# Mutating a nanobody against a YdhG-like domain

A loop proline, followed by a serine, a glycine and a leucine, marked the site studied here on a bacterial YdhG-like domain-containing protein. Alongside lay a second loop, bearing both charged and aliphatic side chains and leading into a helix.

Target sequence: MTNRNKAVDAFMKTLEHPRKAEVERIRALILGLDKDIQERIKWNAPSFGPGQEDRVTFRLAPKGKLQLIFHRGAKAKDAAGFAFEDPSGLLQWAAKDRAVLELGEAEAVKPQVLGELVRRWMAATREG

Starting nanobody (VHH) sequence: EVQLVESGGGLVQAGGSLRLSCVASGILFRRYGMAWYRQPPGNERDWVATISRGGTSYADSVKGRFTVSRDNAKNTLYLQMNSLEPEDTATYYCWDAYSDIWGQGTLVTVSS

The two are predicted to dock like this:
């Protein structure tokens, strides 16, 4: 894939995580959603977003934890008018514009459901 | 295999209330939510509300008027609809997000 990043490859090469193979699969799924999606290391984990933006970022600490954080980047933004519909109910909301998807449970999130959540989040947060 | 059966629809005057039920037969996957949708006559199916272990969420058009709830012992999803408006007229469906299974629907008609 042309949107892979060598720094993320190096991070993954040395990563010691019980669910590393799942992290690699989810990384590949997200990068495959759109050529505009780029990756980098942010908050000591793989992070994804269109262009130079970070919108969906792994949470891998403490060891054994596996989550995706759905967010609008590091810069605080006004959440008052922000809305995102999640009919699946998989997102756990920490704020109006920040949510957590738990991935480390025995019941895996179906790839098509995960891909759609990520795609819709990046579309909803494209302008901020 | 999940099967969903809605009930509780009917004719009600504007300003009134109805409680819809959706009885599930089969195993419900609790990490995935369950939702209510509605289809107004001649229109597409619209999301109304979701309940999951992470809580509840609502479409803007129904916030403050509708409440989704669940009784896990009865495998039943509820939609309490208050302050009904003619624009709420629709066939209401429940949906299980994991199995992607829909019920048959229950018609709600709100007269002015």
């Amino acid at each position: 894939m042309t949107n892979r990043n060598k720094a993320v490859d190096a991070f993954m090469k040395t990563l010691e995580h019980p669910r590393k193979a799942e992290v690699e699969r989810i990384r590949a799924l997200i990068l495959g959603l759109d050529k505009d999606i780029q990756e980098r290391i942010k908050w000591n984990a793989p992070s994804f977003g269109p262009g130079q933006e970070d919108r969906v970022t792994f949470r891998l600490a403490p060891k054994g934890k596996l989550q995706l954080i759905f967010h609008r980047g590091a810069k605080a933004k006004d959440a008052a008018g922000f809305a995102f519909e999640d009919p699946s109910g998989l997102l756990q909301w920490a704020a109006k514009d920040r949510a957590v998807l738990e991935l480390g449970e025995a019941e895996a999130v179906k790839p098509q459901v995960l891909g759609e959540l990520v795609r819709r989040w990046m579309a909803a947060t494209r302008e901020g | 295999e999940v099967q969903l059966v809605e009930s509780g629809g009917g004719l009600v005057q504007a300003g009134g209330s109805l409680r819809l039920s959706c009885v599930a037969s089969g195993i419900l996957f609790r990490r995935y939510g369950m939702a209510w949708y509605r289809q107004p006559p001649g229109n597409e199916r619209d999301w109304v509300a979701t309940i999951s272990r992470g809580g509840t969420s609502y479409a803007d058009s129904v916030k403050g008027r509708f409440t989704v709830s669940r009784d896990n012992a009865k495998n039943t999803l509820y939609l309490q609809m208050n302050s009904l408006e003619p624009e709420d007229t629709a066939t209401y469906y429940c949906w299980d997000a994991y199995s992607d299974i829909w019920g048959q629907g229950t018609l709600v008609t709100v007269s002015s």

Residues were numbered sequentially along each chain, without an antibody numbering scheme. No binding was measured, and every structure and outcome below was a computed prediction.

In the starting model, the binder's Trp47, Thr50 and Trp95 gathered around target Pro87, while its Gly33 and Ser52 hydrogen-bonded to the backbone of target Ser88 and Gly89, respectively. The binder's Arg31 and Tyr32 lay against target Leu90, and its Tyr98 met target Lys110. In each trial, a script chose mutations to apply to the best design so far, called the template.

## Trial 1: Tyr98 to Asp

The mutation Tyr98 to Asp, in the binder's CDR3, was predicted to be strongly deleterious. Tyrosine had rested against target Lys110 and made a backbone hydrogen bond to it, whereas the variant could not be placed reliably on the target. A nearby lysine was evidently not enough to make a carboxylate suitable here.

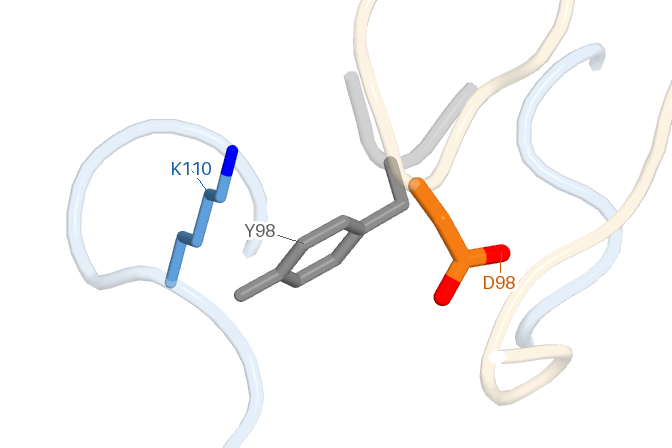
Tyr98 to Asp near target Lys110, overlaid on the template's pose, with the old side chain in gray, the new in orange and target residues in blue. Throughout, dashed lines are the polar contacts of just the one model drawn; the discussion ignores those that don't recur across predictions.

## Trial 2: Tyr98 to Ser

Changing Tyr98 to Ser was predicted to be neutral, and the template was retained. The small serine only grazed target Ala108 and Lys110. Elsewhere, binder Arg31 switched its salt bridge from target Glu105 to Glu107, and binder Trp95 and Asp100 gained packing against target Val113 and Lys110, respectively. These gains may have offset the loss of the ring and of hydrogen bonds to the target backbone.

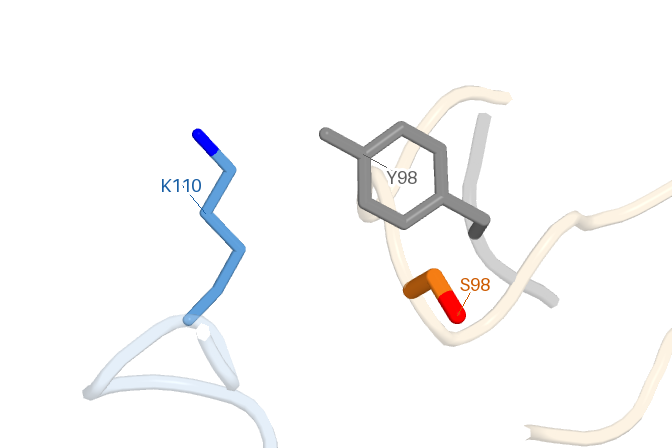
Tyr98 to Ser, shown with target Lys110.

## Trial 3: Met34 to Leu and Tyr98 to Leu

With Met34 to Leu in CDR1 and Tyr98 to Leu in CDR3, the design was predicted to bind more tightly and became the template. Residue 34 had no persistent target contact in either form. Residue 98 left target Lys110 for Glu107 and Val109, where a branched aliphatic side chain could suit the valine and the glutamate's methylene groups.

The binder also shifted, bringing its Ala97 onto target Leu90 and its Asp100 against target Lys110 and Val113. Binder Arg31 gave up its backbone hydrogen bonds and its salt bridge to target Glu105. This trial alone could not apportion the gain between the mutations.

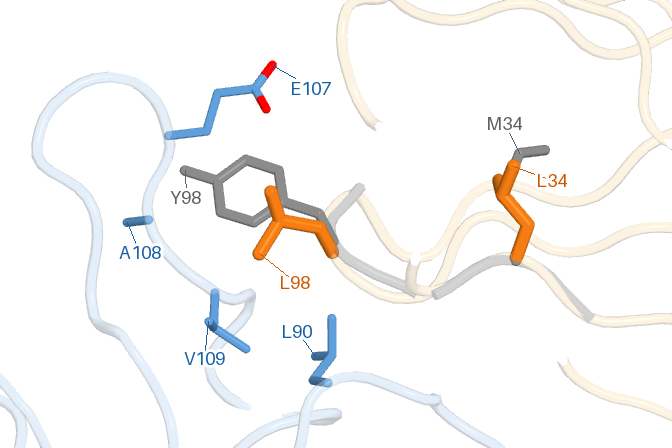
Tyr98 to Leu and Met34 to Leu with target Leu90, Glu107, Ala108 and Val109, the old binder overlaid on the new pose.

## Trial 4: Gly33 to Tyr

The predicted effect of Gly33 to Tyr, in CDR1, was strongly negative. Glycine had lightly touched target Ser88 and Gly89, and with tyrosine no dependable binding arrangement emerged. The binder's backbone probably passed too close to this loop to accommodate an aromatic ring.

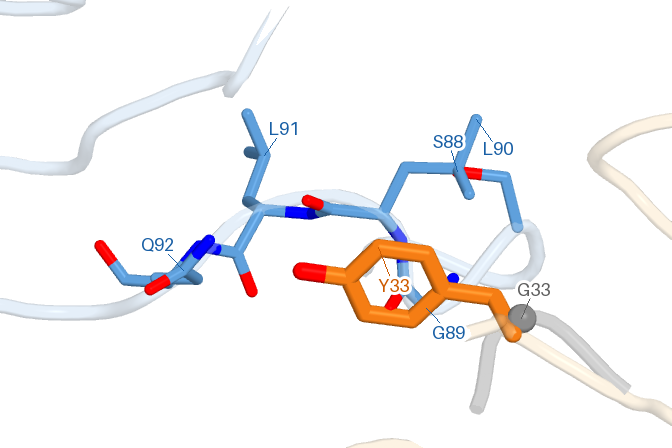
Gly33 to Tyr, overlaid on the template's pose beside target Ser88 through Gln92.

## Trial 5: Leu98 to Glu

Mutating Leu98 to Glu gave a design predicted to bind more weakly. Packing against target Glu107 and Val109 gave way to a backbone hydrogen bond with Lys110, and the new carboxylate sat near Glu107, where repulsion was likely. In the shifted pose, binder Arg31 recovered hydrogen bonds, but binder Ala97 lost target Leu90 and binder Asp100 lost its packing.

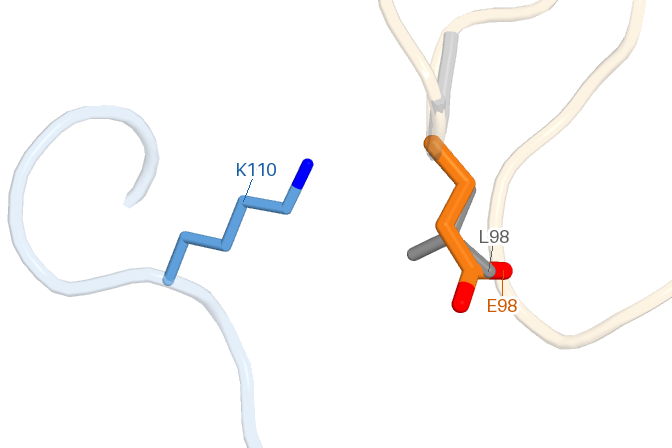
Leu98 to Glu near target Lys110, with the old binder overlaid on the new pose.

## Trial 6: Ser99 to Met

Ser99 to Met, in CDR3, left predicted binding essentially unchanged and was not carried forward. Both side chains merely brushed target Lys110, suggesting that the longer, nonpolar methionine found little surface to cover at this edge of the interface.

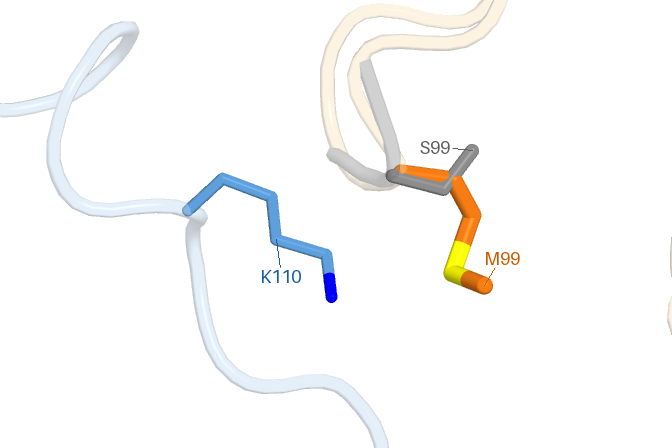
Ser99 to Met beside target Lys110.

## Trial 7: Leu98 to Ala and Asp100 to Thr

The CDR3 pair Leu98 to Ala and Asp100 to Thr came out behind in the prediction. Alanine lost leucine's packing against target Glu107 and Val109 and scarcely reached Lys110, while threonine kept none of aspartate's contact with Lys110 and Val113. The binder moved, gaining contacts at target Pro87, Ser88 and Glu102 but separating its Ala97 from target Leu90. Reduced CDR3 packing was a plausible cause, and either mutation could have contributed.

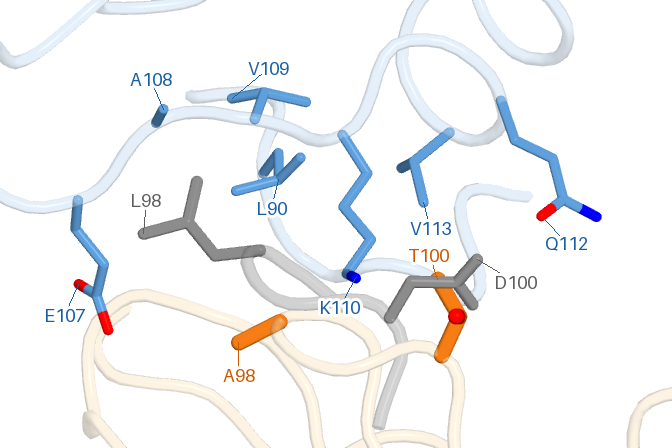
Leu98 to Ala and Asp100 to Thr with target Leu90, Glu107 through Lys110, Gln112 and Val113.

## Trial 8: Ala35 to Trp

Ala35 to Trp, at the end of CDR1, was predicted to weaken binding greatly. Alanine had made marginal contact with target Pro87, and the variant had no well-defined pose. The bulky indole probably crowded the space into which the proline fitted.

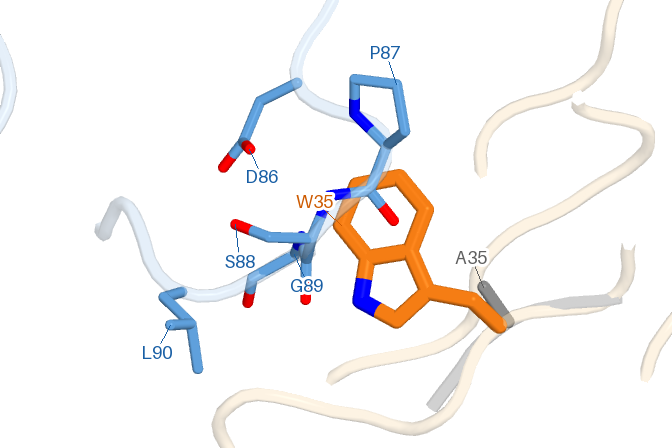
Ala35 to Trp, overlaid on the template's pose beside target Asp86 through Leu90.

## Trial 9: Leu98 to Tyr

Returning Leu98 to Tyr had a negative predicted effect. Tyrosine kept the contacts with target Glu107 and Val109, added Leu90 and Ala108, and hydrogen-bonded to the Glu107 backbone, so the contacts did not explain the decline. Because binder Leu34 remained in place, however, the comparison isolated a predicted preference for leucine over tyrosine at position 98.

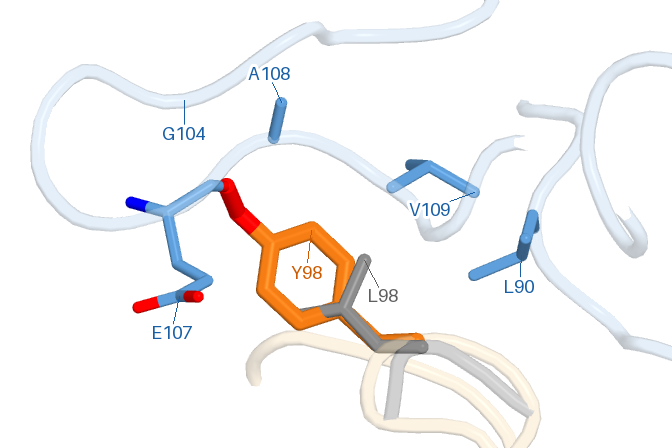
Leu98 to Tyr with target Leu90, Gly104, Glu107, Ala108 and Val109.

## Trial 10: Arg30 to Asn and Asp100 to Leu

Combining Arg30 to Asn in CDR1 with Asp100 to Leu in CDR3 was predicted to be highly deleterious. Arginine had only skimmed target Glu107, whereas aspartate had lain against target Lys110 and Val113. No reliable complex was obtained for the variant. The fuller contact of Asp100 made its replacement a reasonable suspect, but the two effects were not separated.

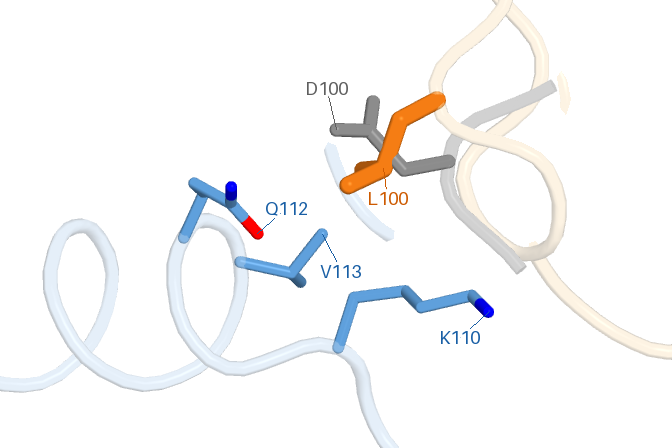
Asp100 to Leu with target Lys110, Gln112 and Val113.

## Trial 11: Thr50 to Gln

With Thr50 to Gln in CDR2, the design fell far behind in the prediction. Threonine had both nestled against target Pro87 and hydrogen-bonded to its backbone, and the variant could not be positioned with any certainty. Glutamine can also donate hydrogen bonds, but was probably too long and flexible to reproduce that compact fit.

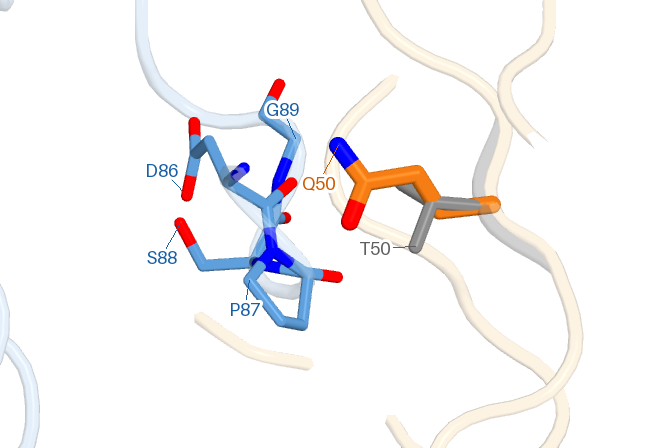
Thr50 to Gln, overlaid on the template's pose beside target Asp86 through Gly89.

## Trial 12: Leu98 to Phe

The Leu98 to Phe variant was predicted to bind more weakly. Phenylalanine stayed against target Glu107 but traded Val109 for Ala108, and binder Ala97 lost its contact with target Leu90. Together with the tyrosine result, this suggested that leucine's branched shape suited the site better than a flat ring.

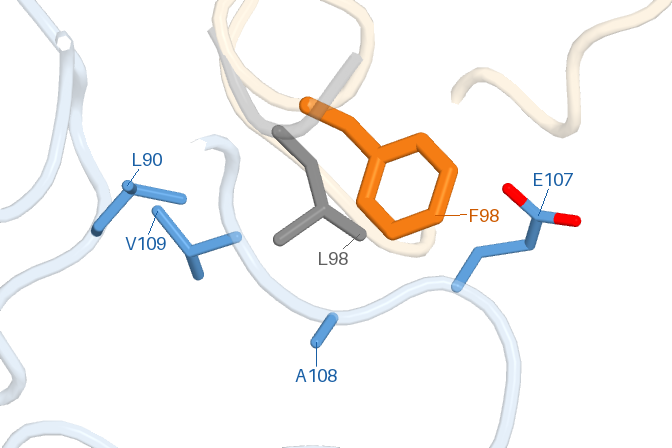
Leu98 to Phe with target Leu90, Glu107, Ala108 and Val109.

## Trial 13: Phe29 to Ser and Ala35 to Phe

Two CDR1 mutations, Phe29 to Ser and Ala35 to Phe, together had a large negative predicted effect. In the template, Phe29 had no lasting target contact and Ala35 just reached target Pro87. The variant lacked a credible pose. Crowding at position 35 would agree with the earlier tryptophan result, although a contribution from Ser29 could not be excluded.

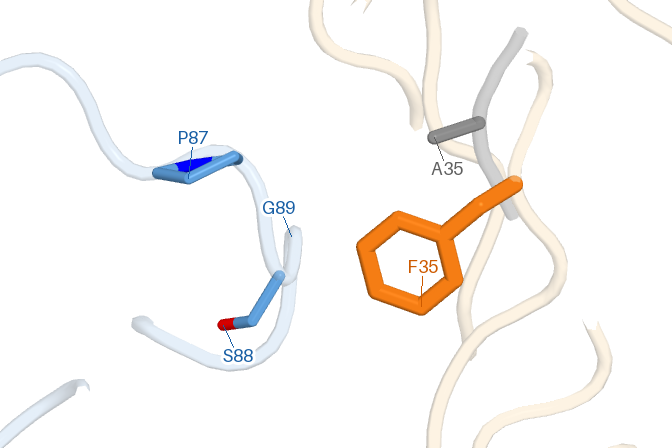
Ala35 to Phe beside target Pro87, Ser88 and Gly89.

## Trial 14: Ser52 to Gly and Ser99 to Arg

Ser52 to Gly in CDR2, paired with Ser99 to Arg in CDR3, came out level in the prediction, and neither was kept. Glycine retained only a trace of serine's packing against target Gly89. Arginine replaced a glancing contact at target Lys110 with a salt bridge to Glu107, and binder Arg53 gained hydrogen bonds to target Gly89 and Gln92. Gains and losses may have cancelled, or the new polar contacts may have offered little over contact with water.

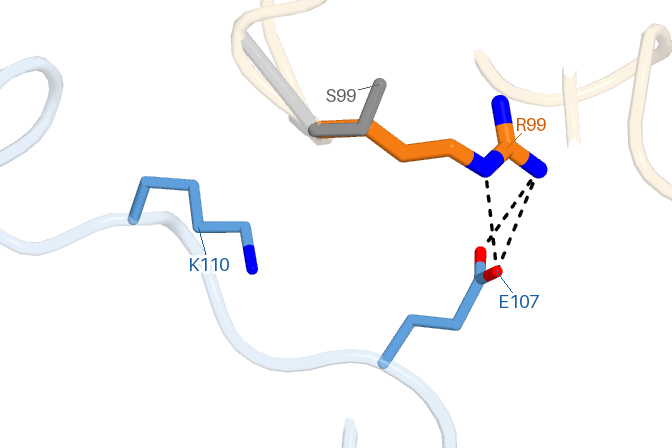
Ser99 to Arg with target Glu107 and Lys110.

## Trial 15: Phe29 to Glu

Phe29 to Glu, in CDR1, was predicted to be beneficial and joined Leu34 and Leu98 in the template. Neither side chain touched the target consistently, and binder Tyr32 loosened its contact with target Leu90, so the contacts offered no explanation. An indirect effect on the shape or solvation of CDR1 was possible.

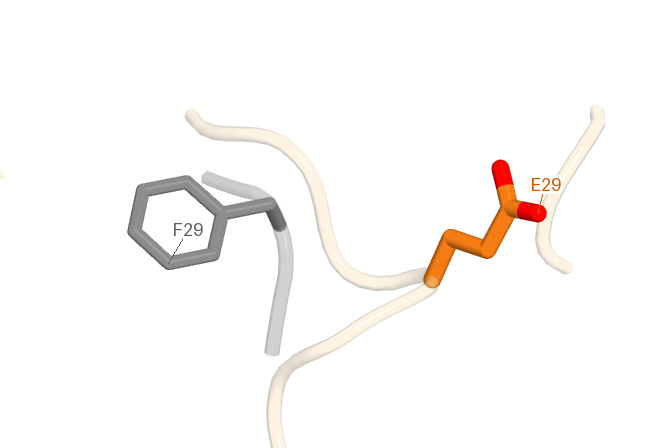
Phe29 to Glu, with the old binder overlaid on the new pose and no target residue near enough to draw.

## Trial 16: Gly33 to His and Ser99 to Asp

The design carrying Gly33 to His and Ser99 to Asp was predicted to bind far more weakly. Where glycine had skirted the target loop, histidine hydrogen-bonded to the Gly89 backbone and pressed against Leu90. Residue 99 lost its faint contact with target Glu107 and still grazed Lys110. Despite gains elsewhere, binder Arg31 lost the salt bridge it had made to target Glu107 in the template, and binder Ala97 left target Leu90. Bulk at position 33, added negative charge near the target glutamate, or both could have been responsible.

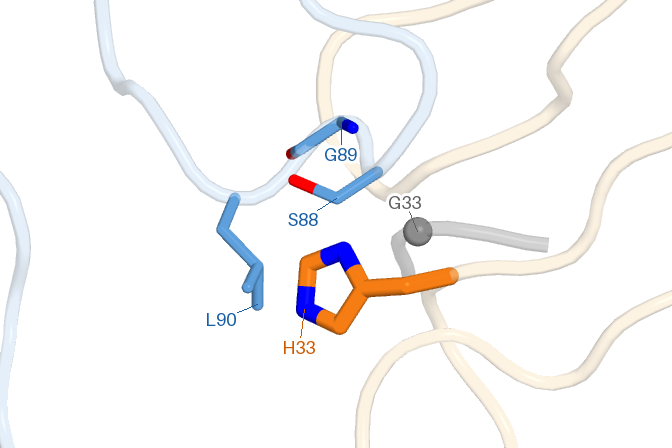
Gly33 to His beside target Ser88, Gly89 and Leu90.

## Trial 17: Ser52 to Thr and Ser99 to Asp

For Ser52 to Thr with Ser99 to Asp, the predicted effect was strongly negative. Threonine lay against target Gly89 as serine had, aspartate kept only slight contact with target Lys110, and binder Ala97 again parted from target Leu90. Sharing Asp99 with the previous variant pointed toward an unfavorable charge, but that mutation was never tested alone.

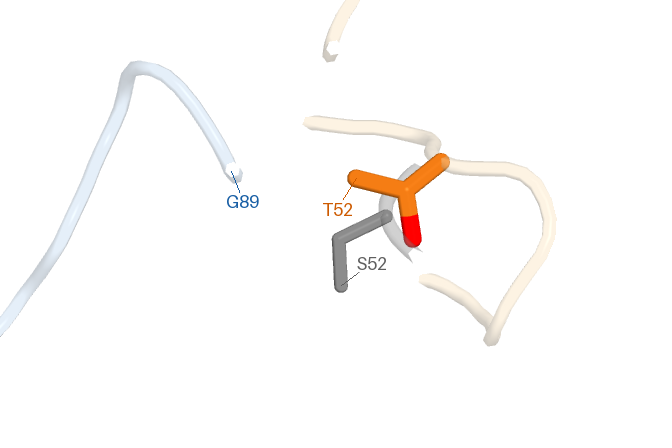
Ser52 to Thr beside target Gly89.

## Trial 18: Tyr32 to Pro

Tyr32 to Pro, in CDR1, came out ahead in the prediction and entered the template. Tyrosine had by then only a tenuous contact with target Leu90, whereas proline packed against it. The compact nonpolar ring plausibly suited the leucine, and its restricted backbone may also have steadied CDR1.

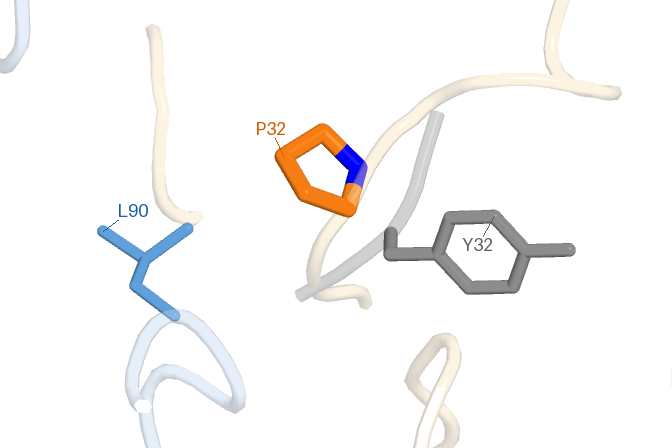
Tyr32 to Pro beside target Leu90.

## Trial 19: Pro32 to Phe and Ser99 to Arg

Together, Pro32 to Phe and Ser99 to Arg were predicted to be strongly deleterious. Phenylalanine preserved contact with target Leu90, and arginine formed a salt bridge with target Glu107, which serine had hardly reached. Binder Asp96 no longer lay near that like charge, but binder Arg31 lost its own bridge to it and binder Ala97 lost target Leu90. Since Arg99 had earlier belonged to a neutral pair, removing proline seemed the likelier cause, though the backgrounds differed.

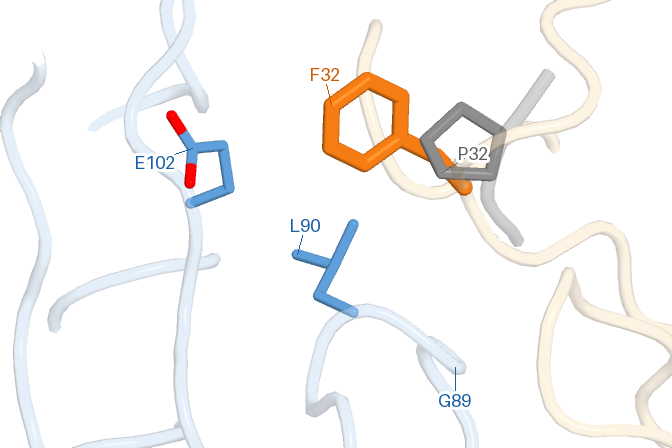
Pro32 to Phe with target Gly89, Leu90 and Glu102.

## The design with Glu29, Pro32, Leu34 and Leu98

The best design was that of trial 18, carrying Phe29 to Glu, Tyr32 to Pro, Met34 to Leu and Tyr98 to Leu. It was predicted to bind far more tightly than the starting nanobody, and its interface was modelled with confidence.

Final sequence: EVQLVESGGGLVQAGGSLRLSCVASGILERRPGLAWYRQPPGNERDWVATISRGGTSYADSVKGRFTVSRDNAKNTLYLQMNSLEPEDTATYYCWDALSDIWGQGTLVTVSS

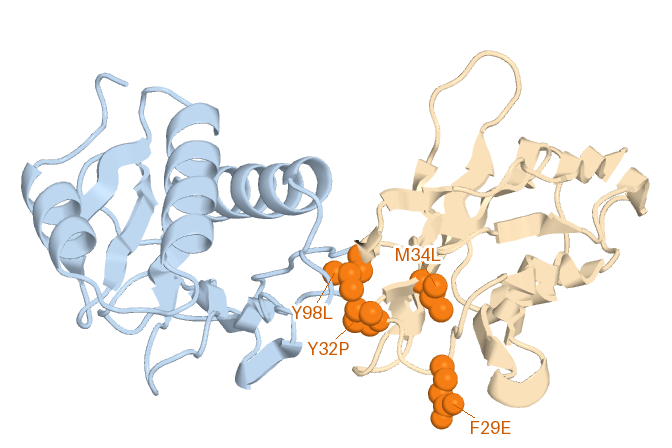
The whole final complex, with the target in pale blue, the binder in pale orange and side chains differing from the start as orange spheres.

## What the predictions favored against this target

Around the target's proline loop, the predictions favored a close fit. The binder's framework Trp47 covered target Glu85 and Pro87, its Trp95 spanned target Ser88 and Val113, and its Ala97 met target Ser88 and Leu90, although none of these was varied. Short hydroxyl-bearing residues served at binder positions 50 and 52, with Thr50 supplying both packing and a hydrogen bond. Small residues were preferred at positions 33 and 35, where every variant containing an aromatic ring fell far behind.

Target Leu90 and Val109 were best matched by compact nonpolar side chains, namely proline at binder position 32 and leucine at 98. Every variant that lost the contact between binder Ala97 and target Leu90 came out behind. Binder Arg31 supplied a positive charge for target Glu107, while binder Asp100 lay against target Lys110 and Val113. Away from direct contact, glutamate was preferred to phenylalanine at binder position 29.

The predictions argued against bulk at binder positions 33 and 35, glutamine at 50, acidic or aromatic residues in place of leucine at 98 and, less certainly, aspartate at 99 or replacement of Asp100. They favored preserving the close packing around target Pro87 and Leu90 over adding hydrogen bonds or salt bridges at its expense.